The target is a MoaD family protein from Candidatus Bathyarchaeota archaeon.

Target sequence: MLKVQVKAFARIKDVLGSEVELEIHEDMTVGDLLNELIKKYGDAFKRQIFNPETGKLQSYVRILLNGRDIDFLNGLETRLNNGDVLALFPPIAGG

Starting minibinder sequence: RPVLVRVLYLEENENGIIILYVDLVREGDSWLKIKKIPKGTNGSKVVEFQGRKVTIELFYVSDEEYRVRVYSPEFAGLDATFLVKVYQ

Computed backbone of the complex, before any changes:
């Protein structure tokens, strides 16, 4: 049984709150955790992370595991460990 | 190899603290760095990345914007400046 912390920023914080802790099964991945969050928080969360037309992560969404971008790990297939911290940054329009 | 600087987020919390989230990327690896300063002030922080020192500076421009500078003499060509809006 794993416990992971999810830290949410910007509009994602409005859906989850700043931090939420989840208990998850062994061998679950980042992608699996995002699906659990979709189950718990519904379309309000899903729309912050996934493109509804493609079903893929939105451009410029950043997902960091213990401060490291999952693009430099195994992407959504990156495995989670007990005590991991996942940070979710939505796309932010710059000026 | 150069360091890529990605400014992820700039916010003000309920206590008037400005919080900057910067991601440093080099050679297929990345690390999130966090810098906090009181609203309306300037601040500087030295962080470590891949065993070398990197300086992150915030300069107050307005209540809605800060100038961010990220530089290091220990990485060739690393001196990047951004004008960053505070998230509303």
């Amino acid at each position: 049984m794993l416990k992971v912390q999810v830290k949410a920023f910007a509009r994602i914080k409005d859906v989850l709150g700043s931090e939420v802790e989840l208990e998850i099964h062994e061998d679950m991945t980042v992608g699996d955790l995002l699906n659990e969050l979709i189950k718990k928080y519904g379309d309000a969360f899903k729309r912050q992370i996934f493109n509804p037309e493609t079903g893929k992560l939105q451009s410029y969404v950043r997902i960091l595991l213990n401060g490291r971008d999952i693009d430099f790990l195994n992407g959504l297939e990156t495995r989670l460990n007990n005590g991991d911290v996942l940070a979710l940054f939505p796309p932010i329009a710059g000026g | 190899r150069p360091v890529l600087v990605r400014v992820l987020y700039l916010e003000e919390n309920e206590n008037g603290i400005i919080i900057l989230y910067v991601d440093l990327v080099r050679e297929g690896d990345s690390w999130l760095k966090i810098k906090k300063i009181p609203k309306g002030t300037n601040g500087s922080k030295v962080v470590e990345f891949q065993g070398r020192k990197v300086t992150i500076e915030l300069f107050y421009v307005s209540d809605e914007e800060y100038r961010v500078r990220v530089y290091s003499p220990e990485f060739a060509g690393l001196d990047a400046t951004f004008l960053v809006k505070v998230y509303q």

All structures and effects described here are a structural model's predictions, and none has been verified by experiment.

## Trial 1: Position 31

Changing the binder's tryptophan 31 to arginine improves predicted binding. Trp31, in the third strand, lies against the target's Arg68, and Arg31 does the same while bringing a like charge close to it. Arginines can stack their flat guanidinium groups despite the repulsion, which may make the pairing acceptable, but the contacts do not explain why it does better than tryptophan. This design becomes the baseline, the best so far, on which further substitutions are made.

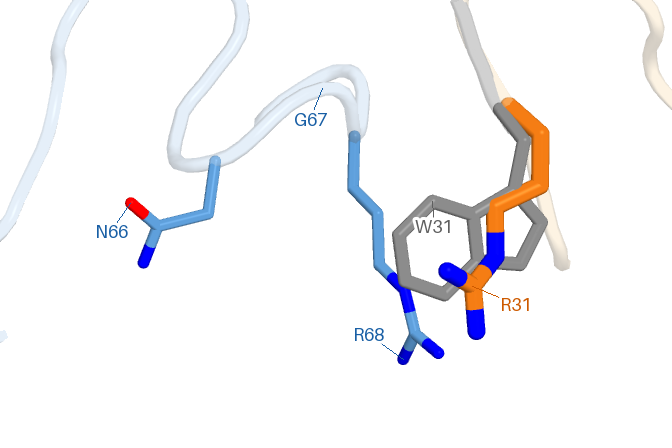
Tryptophan 31 to arginine beside target Asn66, Gly67 and Arg68, with the old side chain in gray, the new one in orange and the target's residues in blue. Throughout, dashed lines are the polar contacts of just the one model drawn; the text follows the consensus of the predictions, so the two can differ.

## Trial 2: Position 9

Substituting tyrosine 9 to alanine, in the binder's first strand, has a positive predicted effect. The tyrosine rests on target Ala10 and Phe89, whereas the alanine touches Phe9 and Phe89. The binder's Glu11 also comes to lie against target Phe9. Removing the large ring may let this strand settle more comfortably onto the aromatic patch. Ala9 joins the baseline.

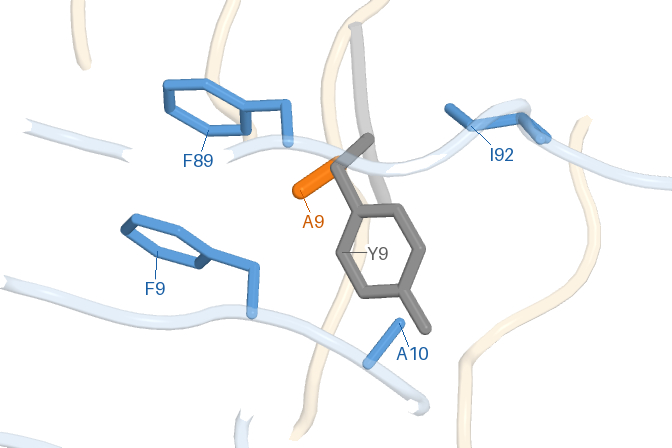
Tyrosine 9 to alanine, with target Phe9, Ala10, Phe89 and Ile92.

## Trial 3: Positions 6, 29 and 31

Together, arginine 6 to leucine, aspartate 29 to asparagine and arginine 31 to aspartate are predicted to be severely damaging. In the baseline, the binder's Arg6 lies against target Arg62 and forms a salt bridge with Asp69, while its Asp29 and Arg31 both engage target Arg68. The variant cannot be placed reliably on the target, so its contacts are unknown. Losing the charges that make those salt bridges is a plausible cause, but no single substitution can be blamed. The baseline stays.

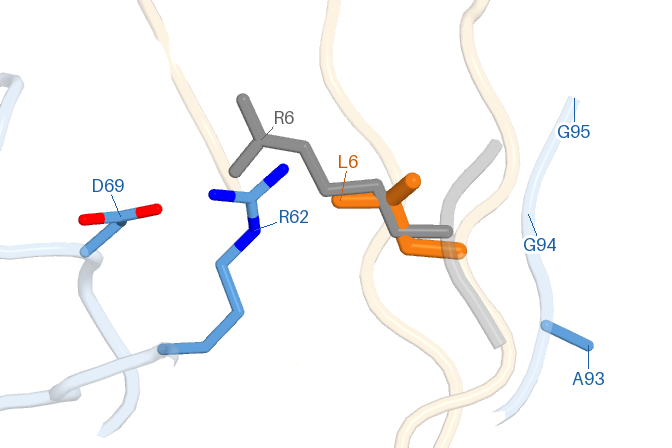
Arginine 6 to leucine, with target Arg62, Asp69, Ala93, Gly94 and Gly95.

## Trial 4: Position 8

With leucine 8 changed to tyrosine, predicted binding is greatly reduced. The binder's Leu8 sits against Arg62, Leu64 and Phe89, all on strands of the target, and with tyrosine the model finds no dependable arrangement of the complex. A site that suits a compact, nonpolar side chain probably cannot accommodate a longer, rigid ring with a polar tip. Leu8 is kept.

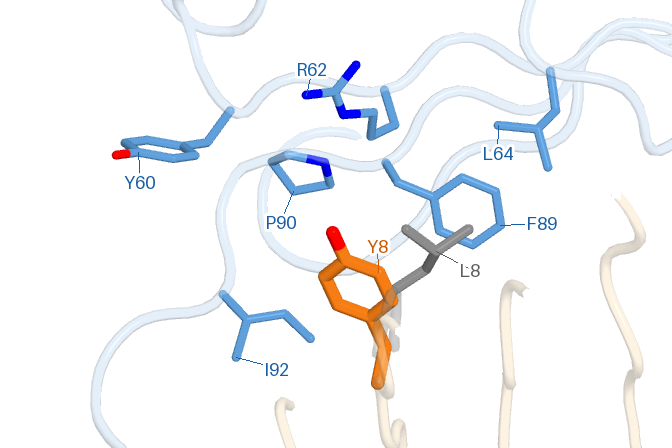
Leucine 8 to tyrosine, laid onto the earlier design's pose, with target Tyr60, Arg62, Leu64, Phe89, Pro90 and Ile92.

## Trial 5: Positions 29 and 31

The predicted effect of aspartate 29 to asparagine with arginine 31 to glycine is negative. The binder's Asp29 had a salt bridge to target Arg68, and Arg31 lay against that same residue. Now Asn29 only grazes target Phe72, and Gly31 scarcely reaches Gly67. Both positions thus let go of Arg68, and glycine may also loosen the strand. Their shares of the loss cannot be separated, and neither substitution is adopted.

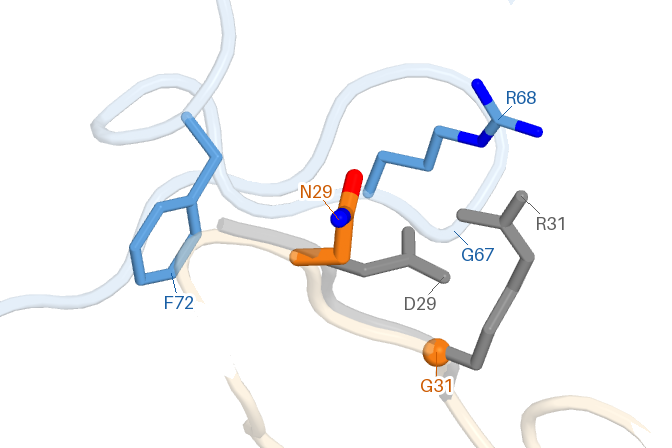
Aspartate 29 to asparagine and arginine 31 to glycine, with target Gly67, Arg68 and Phe72.

## Trial 6: Position 25

Valine 25 to isoleucine leaves predicted binding essentially unchanged. From the binder's second strand, either side chain meets target Phe72. Both are nonpolar, beta-branched and well suited to a strand, and the extra carbon seems to add little. The baseline retains valine.

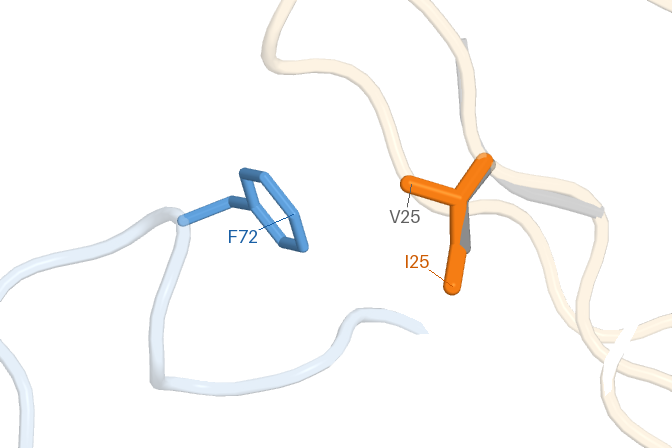
Valine 25 to isoleucine, next to target Phe72.

## Trial 7: Positions 6, 25 and 30

Combining arginine 6 to tyrosine, valine 25 to isoleucine and serine 30 to lysine sharply reduces predicted binding. The binder shifts on the target. Tyr6 leans on target Tyr60 in place of Arg62 and Asp69, and Ile25 no longer holds Phe72. Ser30 had touched Phe72 and hydrogen bonded to the backbone of target Asp69; Lys30 instead lies against the like-charged Arg62 and forms salt bridges with Asp69 and Asp71.

Elsewhere, the binder's Asp23 gains a salt bridge to target Arg62, among other new contacts, but its Leu8 leaves Leu64 and its Asp29 loses Arg68. New salt bridges apparently do not make up for the original fit. Since Ile25 was tolerated alone, suspicion falls on positions 6 and 30. The baseline is unaltered.

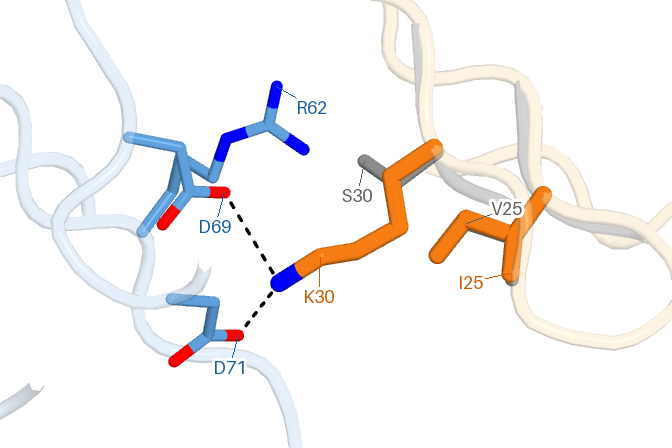
Serine 30 to lysine and valine 25 to isoleucine, with the old binder laid onto the new pose and target Arg62, Asp69 and Asp71 drawn.

## Trial 8: Position 14

Glutamate 14 to lysine is predicted to be tolerated, with no clear gain. Neither side chain in this binder loop makes lasting contact with the target, which probably explains why reversing the charge matters so little. The salt bridge from binder Asp29 to target Arg68 also disappears, suggesting that it is dispensable. Glu14 stays.

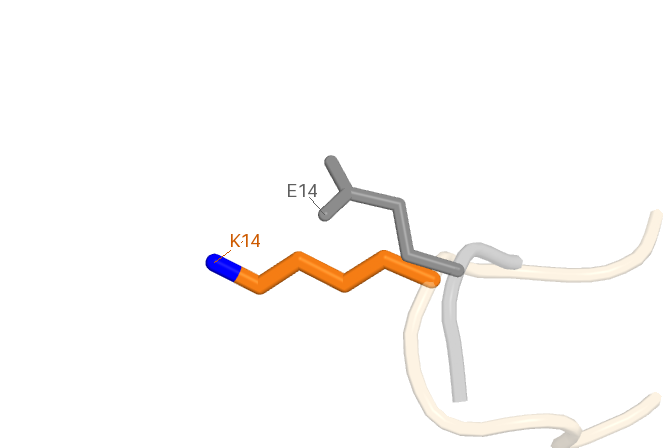
Glutamate 14 to lysine, with no target residue close enough to be drawn.

## Trial 9: Position 30

A large negative effect is predicted for serine 30 to tyrosine. The binder's small Ser30 fits against target Phe72 while hydrogen bonding to the backbone of Asp69. With tyrosine, the model cannot position the binder with confidence. A bulky residue probably prevents close approach to this target loop, a reading that also fits the lysine in trial 7. The baseline keeps serine.

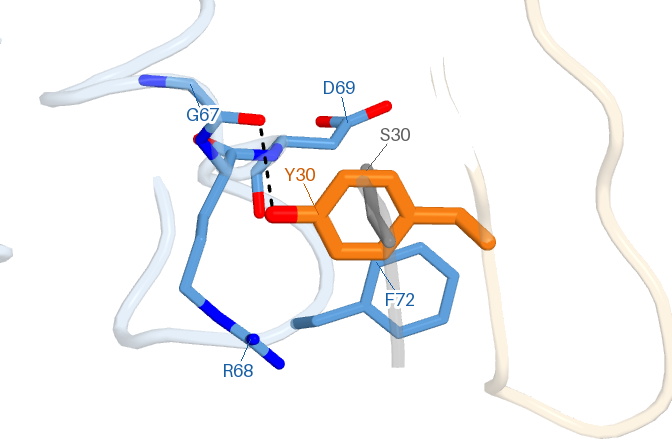
Serine 30 to tyrosine, with target Gly67, Arg68, Asp69 and Phe72.

## Trial 10: Positions 25, 34 and 65

Valine 25 to isoleucine, isoleucine 34 to glutamate and glutamate 65 to arginine are jointly predicted to be advantageous. Ile25 keeps the contact with target Phe72, while binder positions 34 and 65, in the third and sixth strands, have no stable contact with the target before or after. The binder's Glu11 gains a hydrogen bond to the backbone of target Ala10. Ile25 alone made no difference, so the other substitutions or the combination may act indirectly, perhaps through the binder's own sheet. All three enter the baseline.

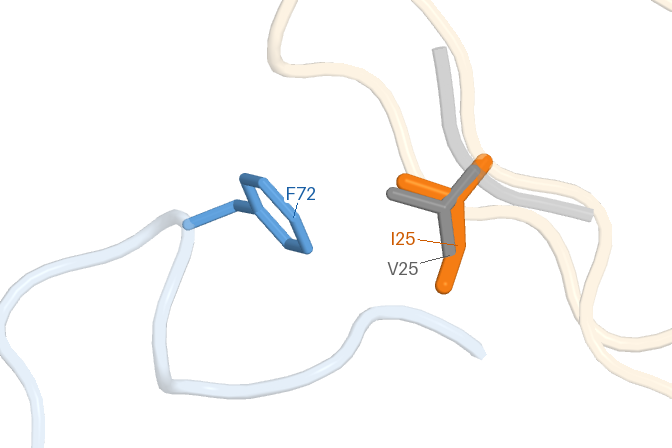
Valine 25 to isoleucine, shown with target Phe72.

## Trial 11: Positions 19 and 44

Predicted binding improves with isoleucine 19 to threonine plus serine 44 to alanine. These positions, in the binder's second and fourth strands, do not consistently touch the target in either design. The binder's Ala9 picks up a contact with target Phe9 that had lapsed in the baseline, and its Leu32 loses one with Phe89. This hints at a subtle change in seating, but does not really account for the gain. Both substitutions are carried forward.

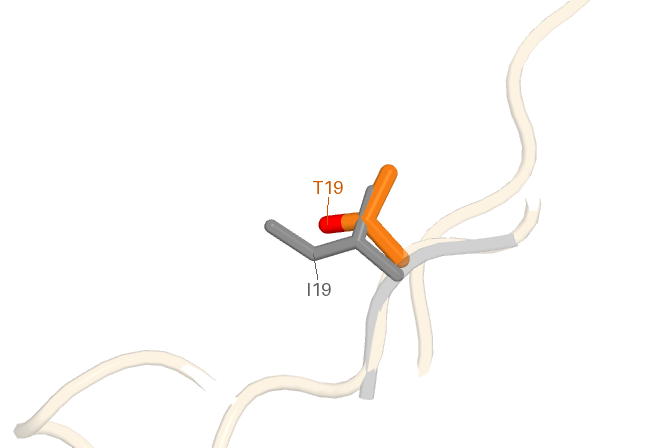
Isoleucine 19 to threonine, with no target residue near enough to be drawn.

## Trial 12: Positions 14 and 26

Pairing glutamate 14 to lysine with arginine 26 to histidine has a neutral predicted effect. Neither the loop position nor position 26, in the binder's second strand, engages the target steadily with its old or new side chain. As in trial 8, charge at position 14 seems unimportant. The baseline stands.

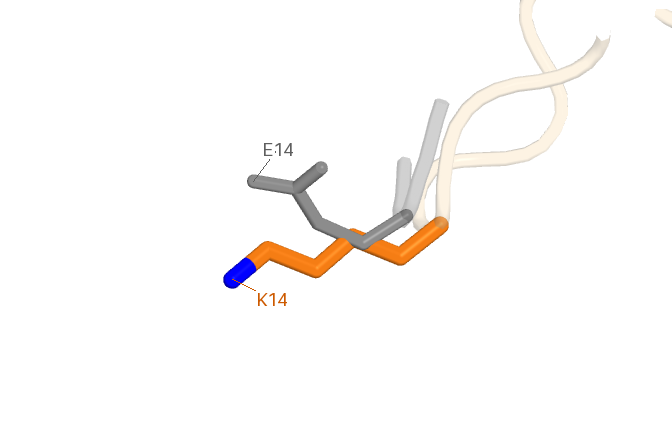
Glutamate 14 to lysine, with no target residue in range to be drawn.

## Trial 13: Position 13

Predicted binding is about the same after asparagine 13 to aspartate. The substitution adds a negative charge to the binder's first strand with little change in shape, and neither residue finds a regular partner on the target. Asn13 is retained.

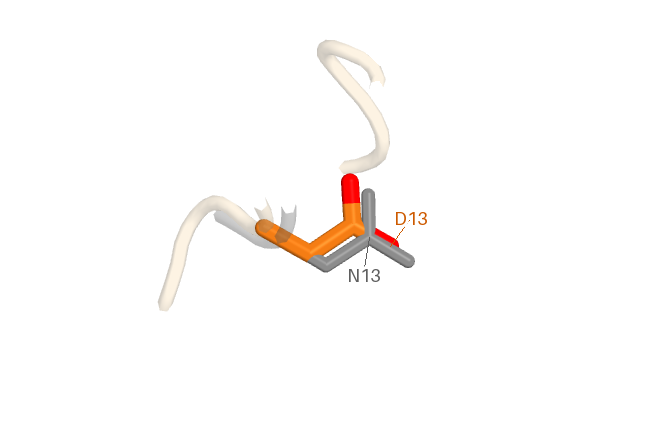
Asparagine 13 to aspartate, with no target residue close enough to appear.

## Trial 14: Position 32

Leucine 32 to aspartate is predicted to be highly damaging. Yet the contacts look alike: both binder residues lie against target Leu64 and Gly67 and make a backbone-to-backbone hydrogen bond with Gly67. The likely difference is chemical. Leucine covers a hydrophobic surface, whereas aspartate would have to shed water there with no positive partner to compensate. The same neighbors need not mean an equally good interaction, and Leu32 stays.

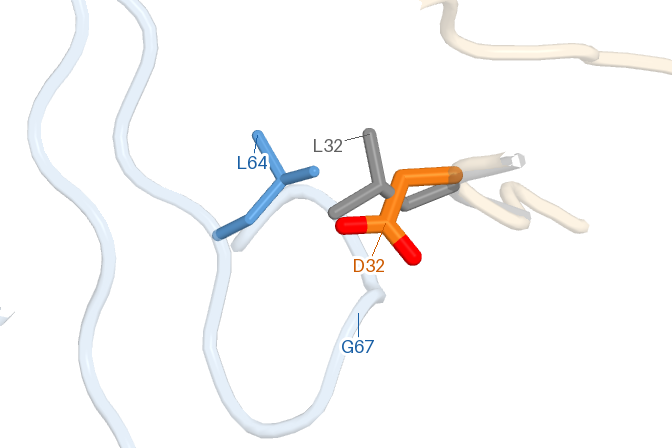
Leucine 32 to aspartate, with target Leu64 and Gly67.

## Trial 15: Positions 27 and 29

Glutamate 27 to aspartate with aspartate 29 to glutamate leaves predicted binding much as it was. Position 27, in a binder loop, stays clear of steady contact. Asp29 by now only brushes target Arg68 and Phe72, and Glu29 holds neither. The binder's Ser30 gains contact with Arg68, while its Ala9 loses target Phe9. Both substitutions preserve charge at apparently peripheral sites, and neither is kept.

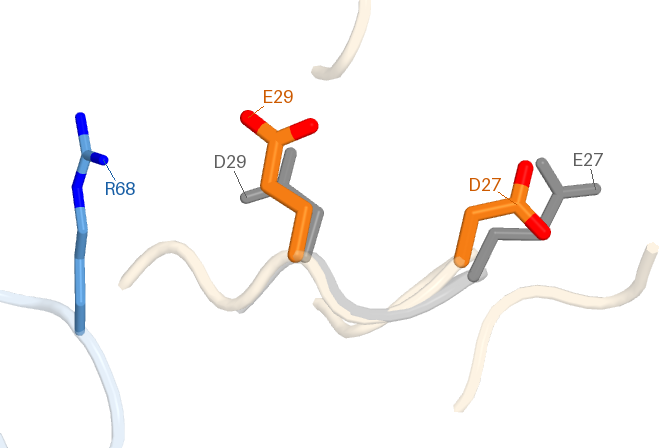
Aspartate 29 to glutamate and glutamate 27 to aspartate, with target Arg68.

## Trial 16: Position 6

Changing arginine 6 to tryptophan strongly reduces predicted binding. Trp6 lies against target Tyr60 and Arg62 but cannot make arginine's salt bridge to Asp69. The like-charge pairing with Arg62 is gone, and the binder's Asp23 gains a salt bridge to that residue, yet these apparent benefits fall short. The link to Asp69 is probably important, as the leucine and tyrosine variants also lacked the charge to form it. Arg6 remains.

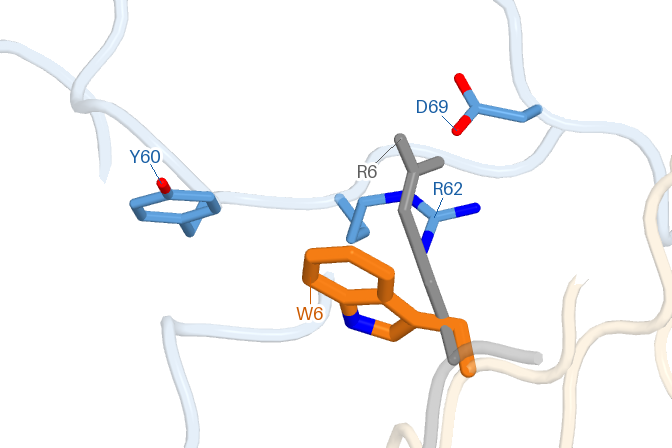
Arginine 6 to tryptophan, with target Tyr60, Arg62 and Asp69.

## What the target wants from a binder

The best design is the baseline from trial 11, with a confidently modelled interface and much better predicted binding than the start. It carries tyrosine 9 to alanine, isoleucine 19 to threonine, valine 25 to isoleucine, tryptophan 31 to arginine, isoleucine 34 to glutamate, serine 44 to alanine and glutamate 65 to arginine.

Final sequence: RPVLVRVLALEENENGIITLYVDLIREGDSRLKEKKIPKGTNGAKVVEFQGRKVTIELFYVSDERYRVRVYSPEFAGLDATFLVKVYQ

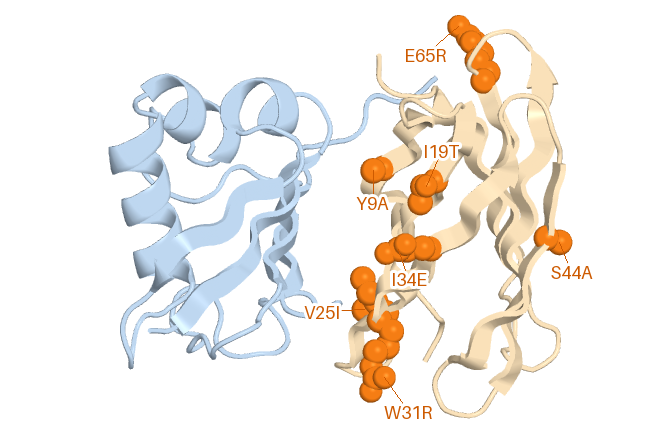
The whole final complex, with the target in pale blue, the binder in pale orange and the side chains that differ from the start as orange spheres.

The predictions favor compact, nonpolar side chains over the target's Phe9, Leu64 and Phe89: leucine at binder positions 8 and 32, and alanine at 9. The binder's Tyr21 also covers the phenylalanines, its Glu11 reaches target Ala10 and Lys13, and its Tyr87 meets Ala10 and Asp14, though these were never varied.

Along the target loop from Gly67 to Phe72, the predictions favor arginine at binder position 6 to pair with Asp69, a small serine at 30, arginine at 31 against Arg68, and valine or isoleucine at 25 against Phe72. Positions 13, 14, 26, 27 and 29 accept modest variation, and substitutions away from the interface can help in combination, for unclear reasons.

The changes to avoid, according to the model, are bulky rings at positions 8 and 30, a negative charge at 32, and replacing Arg6, even though it sits beside another arginine.